# Fitting an antibody to a polar face of β-L-arabinobiosidase

This site on β-L-arabinobiosidase (HypBA2) from Bifidobacterium longum posed a problem of mixed chemistry. Its strands and loops displayed charged and amide groups, which need partners when they lose water, beside a tyrosine and a proline that offered nonpolar surface. All structures and outcomes here were computed, and none was tested experimentally.

Target: TNVDSASKSTTNVAKDADVTGTTYAEKDTNYPAKNAVDGKTVMESFWGTKGSENKTDTLNIKFKDGKQKIDDIRLYFYQSSSSQTISGYAEPANYKLEYQKDDGTWAPIADQVRTPNYAGANYNRIQFTPVETTTIRVTFTPQAGMAVGVKEIEAYNT

Starting antibody Fv: VH: QVQLVQSGAEVKKPGASVKVSCKAFGYTFTEYFMHWVRQAPGQGLEWVGWISPNSGSTNYAQKFQGRVTMTRDTSISTAYMELSRLRSDDTAVYYCARIWNTYDAFDIWGQGTMVTVSS VL: DIQMTQSPSSVSASVGDRVTIACRASESINMYLNWYQQRPGKAPQLLIYAASRLQSGVPSRFSGSGSGTDFTLTINSLQPEDFATYYCQQAWTNPYTFGGGTKLEIK

The predicted pose of the binder on its target:
């Protein structure tokens, strides 16, 4: 049976994921972690780390339907505009993308192709050799003096 | 084929400024952040900061904040690092290095620019 | 900042020997550790990334291992061209910091 071919779709398996374990999520009630998985990439729906004293912050994504095969992640960052309504956000200086192995330990997703290579200001596509996992996490290092806003993280089997 | 070519050695007096250039060849300049790392004679490697060639955004190590300025000219694929108010302990080889952001590894380095600061 | 400690600071060895260089981080960096080779008078060159993955063009006699805080670079069957200083670098968070270096001298 070709399960891999049957499971390939345009379905975002990260939508409505359990974000428990995300750092700093509870200190900013206007920009909670659930906003990164609500299926919206609009400006007002993001997880925001403004005010965090952590050197890095981690978004934890446990898929609602259990173990999934994925090979394509999309990250959408919020960045502040000159309007000043929501200030102090820029794309991170870098991000680390990891998956949880069956034994509960974390491993870097290998063989990533990032478009763009650096953290792009809005849209980022990361393609990789497929992994099967229940949970992914992304750890962000902010630019100096800035906070990180994640409008959405999506995961696909393409 | 991929390479970074830096400007030549500089001799400066304390209090002066120096500007080092780093020209990229063989890859799309705006797709990679450029970092600067220095090495004093007989010493190890010390990170100075980075610049995004696409946006021009910068991040400097705290030790250099207020004295370093990084810029770039995307039309000629060149990054610059300027260090002001030089003092003798700024004597070092200054490297530009491209970062491979997936692993945050410096995969391509310039040949280095020796900056000597002496009375 | 994450401190990186290398040992030994220097080592003398003969061609054909196996050499091991250690690198320790002051806090966990998972597998985000890179190794560089710097020959005298030259810029550093990336040797190993993600603790254990060889950069393209690096001979198979080089290998890396470790995770968390303790990492090792190993050179099997040492060659004359391996005379250099070796640096580790944590790639977990800014500022990226380097170990103090290990100078490998060929007897």
């Amino acid at each position: 049976t070709n399960v891999d071919s049957a499971s390939k779709s345009t379905t975002n398996v990260a939508k409505d994921a359990d974000v428990t374990g995300t750092t700093y999520a509870e200190k900013d009630t206007n920009y909670p972690a659930k906003n990164a998985v609500d299926g919206k990439t609009v400006m007002e729906s993001f997880w925001g780390t403004k005010g965090s004293e952590n050197k890095t912050d981690t978004l934890n994504i446990k898929f609602k339907d259990g173990k999934q095969k994925i090979d394509d992640i999309r990250l959408y960052f919020y960045q502040s505009s000159s309007s000043q309504t929501i200030s102090g956000y820029a794309e991170p200086a870098n991000y680390k993308l990891e998956y949880q192995k069956d034994d509960g330990t974390w491993a870097p997703i290998a063989d990533q192709v990032r478009t763009p290579n650096y953290a792009g200001a809005n849209y980022n596509r990361i393609q990789f050799t497929p992994v099967e996992t229940t949970t992914i996490r992304v750890t962000f290092t902010p630019q100096a003096g800035m906070a990180v806003g994640v409008k959405e993280i999506e995961a696909y089997n393409t | 084929q991929v390479q970074l070519v830096q400007s030549g050695a500089e001799v400066k007096k304390p209090g002066a400024s120096v500007k080092v250039s780093c020209k990229a060849f063989g890859y799309t300049f705006t797709e990679y952040f450029m970092h600067w790392v220095r090495q004093a004679p007989g010493q190890g490697l010390e990170w100075v900061g980075w610049i995004s060639p696409n946006s021009g955004s910068t991040n400097y190590a705290q030790k250099f904040q207020g004295r370093v300025t990084m810029t770039r000219d995307t039309s000629i694929s060149t990054a610059y690092m300027e260090l002001s108010r030089l003092r003798s302990d700024d004597t070092a080889v200054y490297y530009c290095a491209r970062i491979w952001n997936t692993y945050d590894a410096f995969d391509i380095w310039g040949q280095g620019t020796m900056v000597t600061v002496s009375s | 900042d994450i401190q990186m400690t290398q040992s030994p600071s220097s080592v003398s060895a003969s061609v054909g020997d196996r050499v091991t260089i250690a690198c320790r981080a002051s806090e966990s960096i998972n597998m985000y550790l890179n190794w560089y080779q710097q020959r005298p008078g030259k810029a550093p060159q990336l040797l190993i990334y993600a603790a254990s993955r060889l950069q393209s063009g690096v001979p198979s006699r080089f290998s890396g291992s470790g995770s968390g805080t303790d990492f090792t670079l190993t050179i099997n069957s040492l060659q004359p061209e391996d005379f250099a200083t070796y640096y580790c670098q944590q790639a977990w968070t800014n500022p990226y910091t380097f170990g103090g270096g290990t100078k490998l001298e060929i007897k």

HC and LC denote the antibody's heavy and light chains, each numbered sequentially. Every step mutated the template, the best design up to that point.

## Step 1: HC Y32S + HC N101Q

HC Y32S + HC N101Q came out behind in the prediction. HC Y32 had rested against target N117, while HC N101 in CDR-H3 had hydrogen-bonded to that residue and packed against target Y118. The variant could not be placed reliably, and neither mutation could be blamed alone.

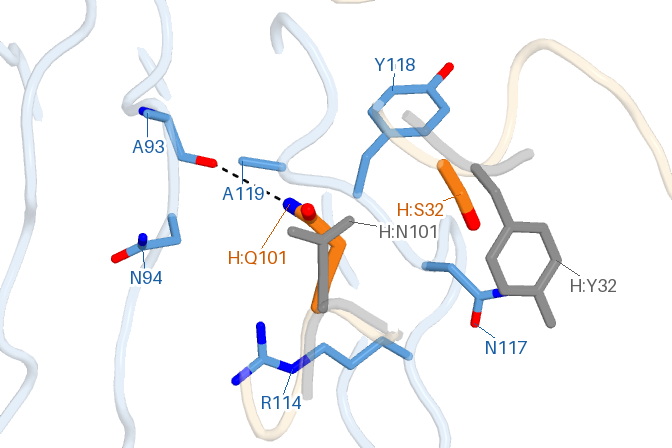
HC Y32S + HC N101Q near target N117 and Y118, with old side chains gray, new ones orange and target residues blue. Each close-up shows one of several predicted models, with close polar atoms joined by dashes; the text counts only contacts that most of the models share.

## Step 2: HC N101Q + LC T93S

The calculation disfavored HC N101Q + LC T93S, again leaving the binding mode uncertain. LC T93 in CDR-L3 had only grazed target K55, T56 and T141. Since both setbacks shared HC N101Q, glutamine's extra methylene may have displaced the amide from target N117.

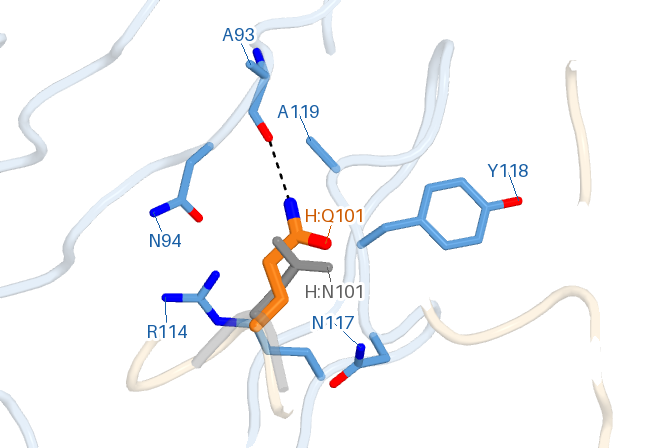
HC N101Q with target N94, R114, N117 and Y118.

## Step 3: HC N54I + HC T102Y

Predicted affinity held about level with HC N54I + HC T102Y, so the template stayed. Isoleucine gave up a CDR-H2 hydrogen bond to target Y118. Tyrosine kept threonine's packing against target Q112 and added a hydrogen bond to the target D111 backbone. Hydrogen bonds around target N117 also rearranged, and gains and losses may have cancelled.

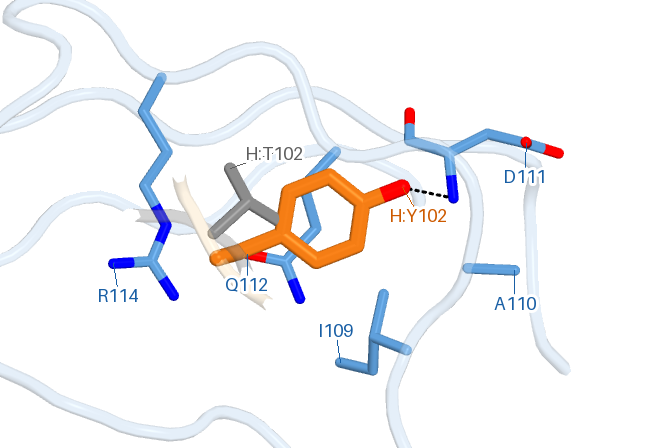
HC T102Y beside target D111, Q112 and R114.

## Step 4: HC S57N + HC N101H

HC S57N + HC N101H came out far ahead in the prediction and became the template. HC position 57 remained at the fringe, near target Q143. Histidine lost asparagine's hydrogen bond to target N117 but still packed against target N117 and Y118, where a flat, polar ring plausibly fitted better. Meanwhile LC T93 gained a hydrogen bond to target T141, and LC Y32 lost one to target E98. Neither mutation's share was isolated.

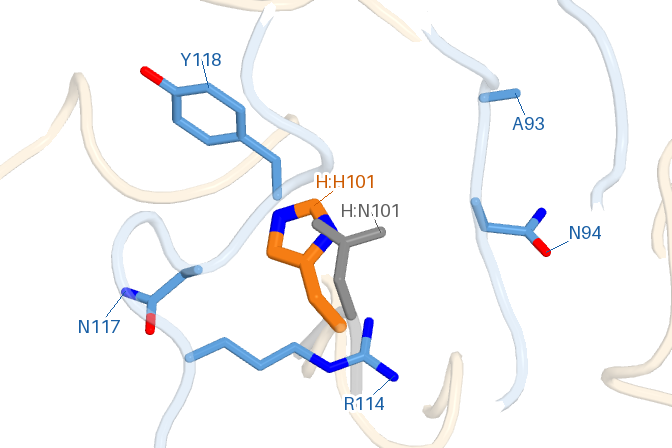
HC N101H among target A93, N94, N117 and Y118.

## Step 5: LC N94F

LC N94F made little difference to predicted binding and was not kept. Phenylalanine lay against target T141, as asparagine had, and its backbone hydrogen-bonded to target K55. Possibly offsetting this, HC F33 and HC N54 lost contacts with target Y118.

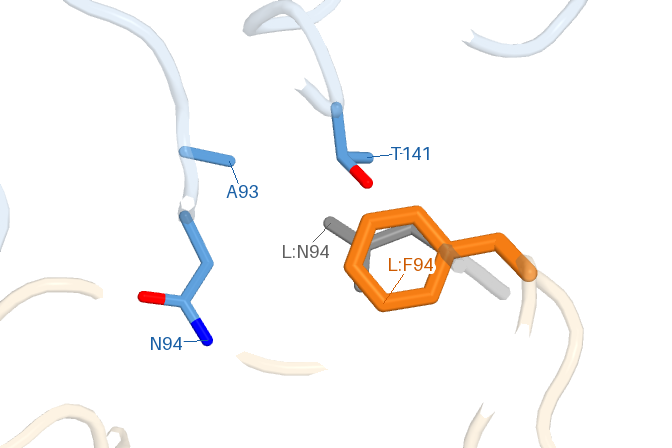
LC N94F with target A93, N94 and T141.

## Step 6: HC H101M

With HC H101M, predicted affinity fell steeply. Histidine had lain against target N117 and Y118, whereas methionine yielded no dependable complex. Like glutamine, methionine is long and flexible, suggesting that this position preferred the compact, planar polar groups of histidine and asparagine.

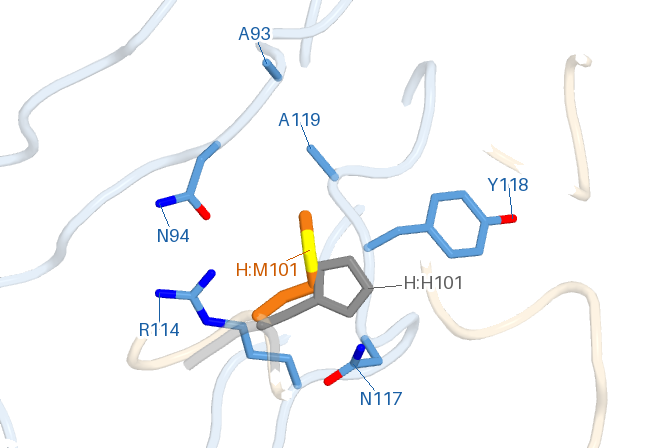
HC H101M near target N94, N117 and Y118.

## Step 7: HC T30M

HC T30M left the prediction about even, and the template stood. Threonine and methionine alike only brushed target Y118 from CDR-H1. Some polar contacts shifted elsewhere, but the added hydrophobic surface apparently found little to cover.

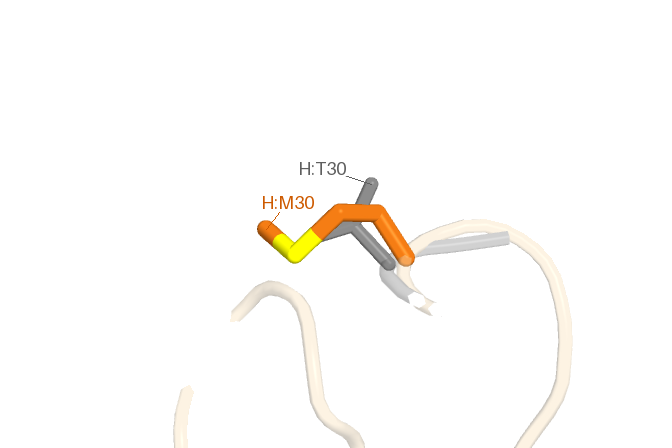
HC T30M, with no target residue close enough to be drawn.

## Step 8: LC Y32A

LC Y32A was a far poorer predicted binder. This CDR-L1 tyrosine had spanned target K96, E98 and P108, and without it the antibody found no well-defined placement. An aromatic ring can cover both proline and the methylenes of charged side chains, a reach that alanine lacks.

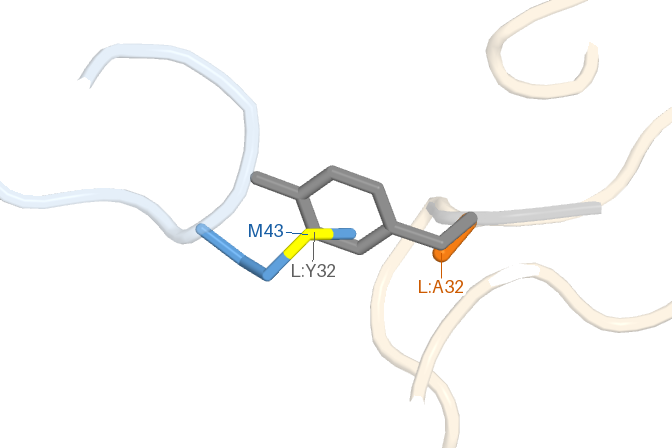
LC Y32A, with the old binder laid onto the new pose and target M43 drawn.

## Step 9: HC T102L + LC N94S

Predicted affinity rose with HC T102L + LC N94S, and both entered the template. Leucine retained the packing against target Q112, while serine largely withdrew from target T141. Target N94 gained hydrogen bonds from HC D104 and the HC H101 backbone, losing one from LC Y96. The benefit may therefore have come from a better-seated CDR-H3, though either mutation could have been responsible.

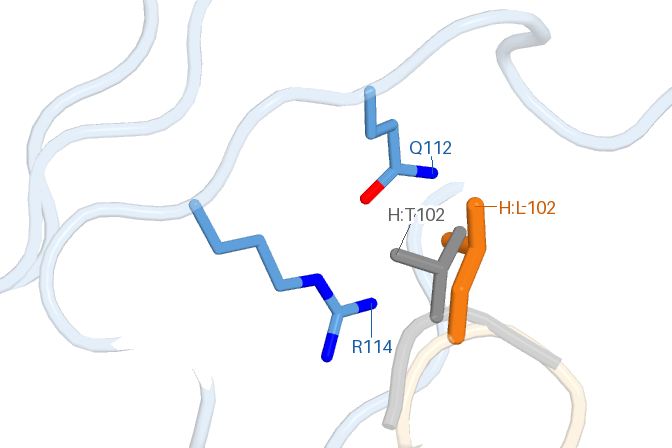
HC T102L beside target Q112 and R114.

## Step 10: HC T30Y + HC L102Y + LC W92S

HC T30Y + HC L102Y + LC W92S was strongly disfavored by the calculation, with no trustworthy geometry. HC position 30 was peripheral, and tyrosine at HC position 102 had been tolerated in step 3. Suspicion thus fell on losing LC W92, whose broad indole had covered target K96 and T139, although that mutation was not tested alone.

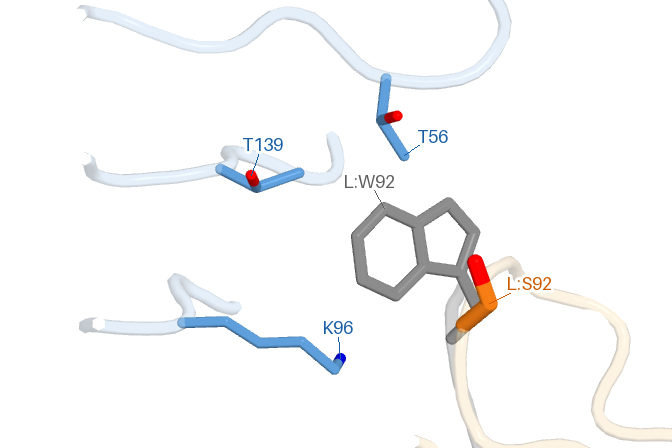
LC W92S with target T56, K96 and T139.

## Step 11: LC M31S + LC A91S

LC M31S + LC A91S finished far behind in the prediction. Serine scarcely reached target P108, against which methionine had packed. LC position 91 kept its backbone hydrogen bond to target K96, but the CDR-H3 hydrogen bonds to target N94 disappeared. Uncovering the proline, or introducing a hydroxyl in CDR-L3, may have unsettled the interface.

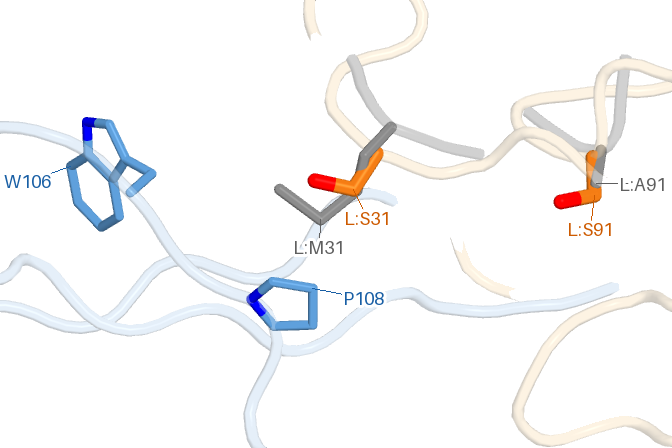
LC M31S + LC A91S with target W106 and P108.

## Step 12: LC Y32W + LC T93L

Predicted affinity dropped sharply with LC Y32W + LC T93L. The tyrosine had lain over target K96 and E98, while the threonine had contacted target T56 and hydrogen-bonded to target T141. Tryptophan may have been too bulky, and leucine had no hydroxyl to offer, but the modelled complex was too uncertain to separate these explanations.

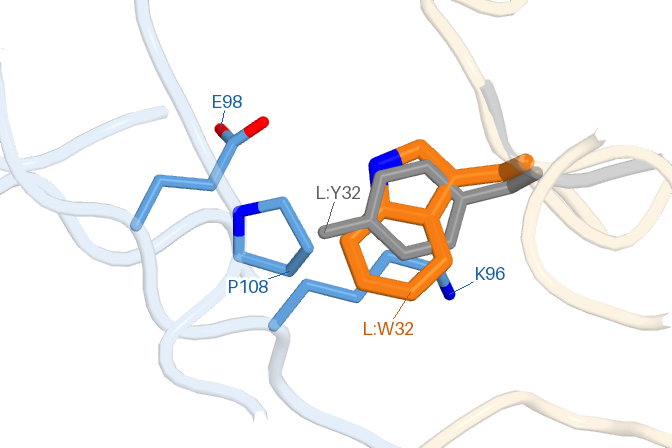
LC Y32W near target K96, E98 and P108.

## Step 13: HC S52H + HC L102A + LC N30S

The calculation slightly favored HC S52H + HC L102A + LC N30S, which became the template. Histidine reached target Y118 from a CDR-H2 position that had lacked a steady contact. Alanine still met target Q112, and LC S30 preserved the hydrogen bond to target E98. New CDR-H1 hydrogen bonds to target N117 may have helped, tempered by losses that included the salt bridge between LC E27 and target K55.

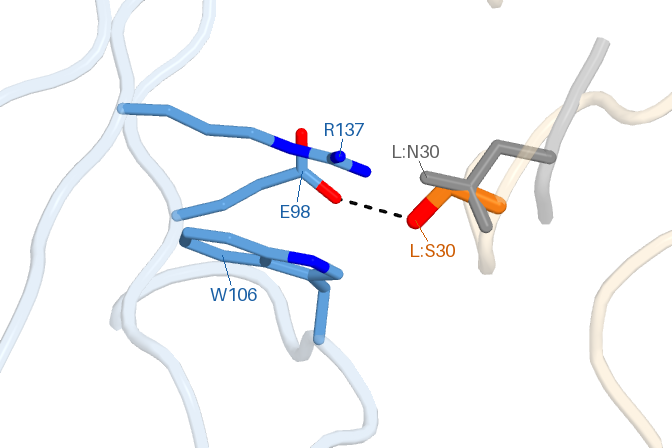
LC N30S with target E98, W106 and R137.

## Step 14: HC D104N + LC Y32V

HC D104N + LC Y32V gave a much poorer predicted binder, with no settled orientation. Asparagine removed the charge that had paired with target K96. Valine removed the ring over target K96, E98 and P108, along with a hydrogen bond to the target L97 backbone. Given step 8, losing tyrosine could have sufficed, so the salt bridge's value remained unresolved.

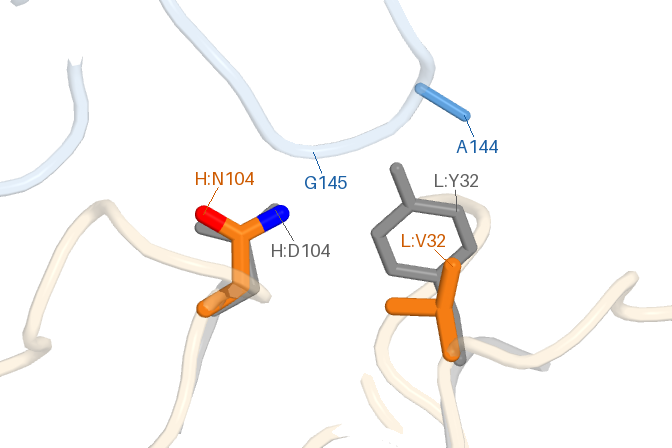
HC D104N + LC Y32V, with the old binder laid onto the new pose and target A144 and G145 drawn.

## The resulting design and the target's preferences

The template from step 13 was best overall, far ahead of the start in the prediction. It carried HC S52H + HC S57N + HC N101H + HC T102A + LC N30S + LC N94S.

Final Fv: VH: QVQLVQSGAEVKKPGASVKVSCKAFGYTFTEYFMHWVRQAPGQGLEWVGWIHPNSGNTNYAQKFQGRVTMTRDTSISTAYMELSRLRSDDTAVYYCARIWHAYDAFDIWGQGTMVTVSS VL: DIQMTQSPSSVSASVGDRVTIACRASESISMYLNWYQQRPGKAPQLLIYAASRLQSGVPSRFSGSGSGTDFTLTINSLQPEDFATYYCQQAWTSPYTFGGGTKLEIK

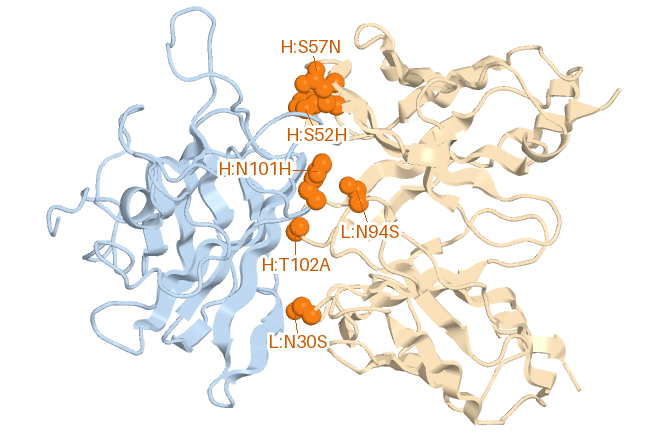
The final complex, with the target pale blue, the binder pale orange and side chains that differ from the start as orange spheres.

On the heavy chain, the predictions favored a compact, polar ring at HC position 101 against target N117 and Y118, surrounded by aromatic and hydrogen-bonding residues from CDR-H1 and CDR-H2. HC D104 supplied a carboxylate for target K96, while HC position 102 accepted several sizes beside target Q112.

On the light chain, they favored keeping LC Y32 across target K96, E98 and P108. Combined mutations also pointed, less directly, to a large aromatic at LC position 92 over target K96 and T139, and a hydrophobic side chain at LC position 31 against target P108. A small hydrogen-bond donor at LC position 30 sufficed for target E98.

Added bulk at HC position 30 or LC position 94 brought no predicted gain. The clearest things to avoid were a long, flexible side chain at HC position 101 and the replacement of LC Y32.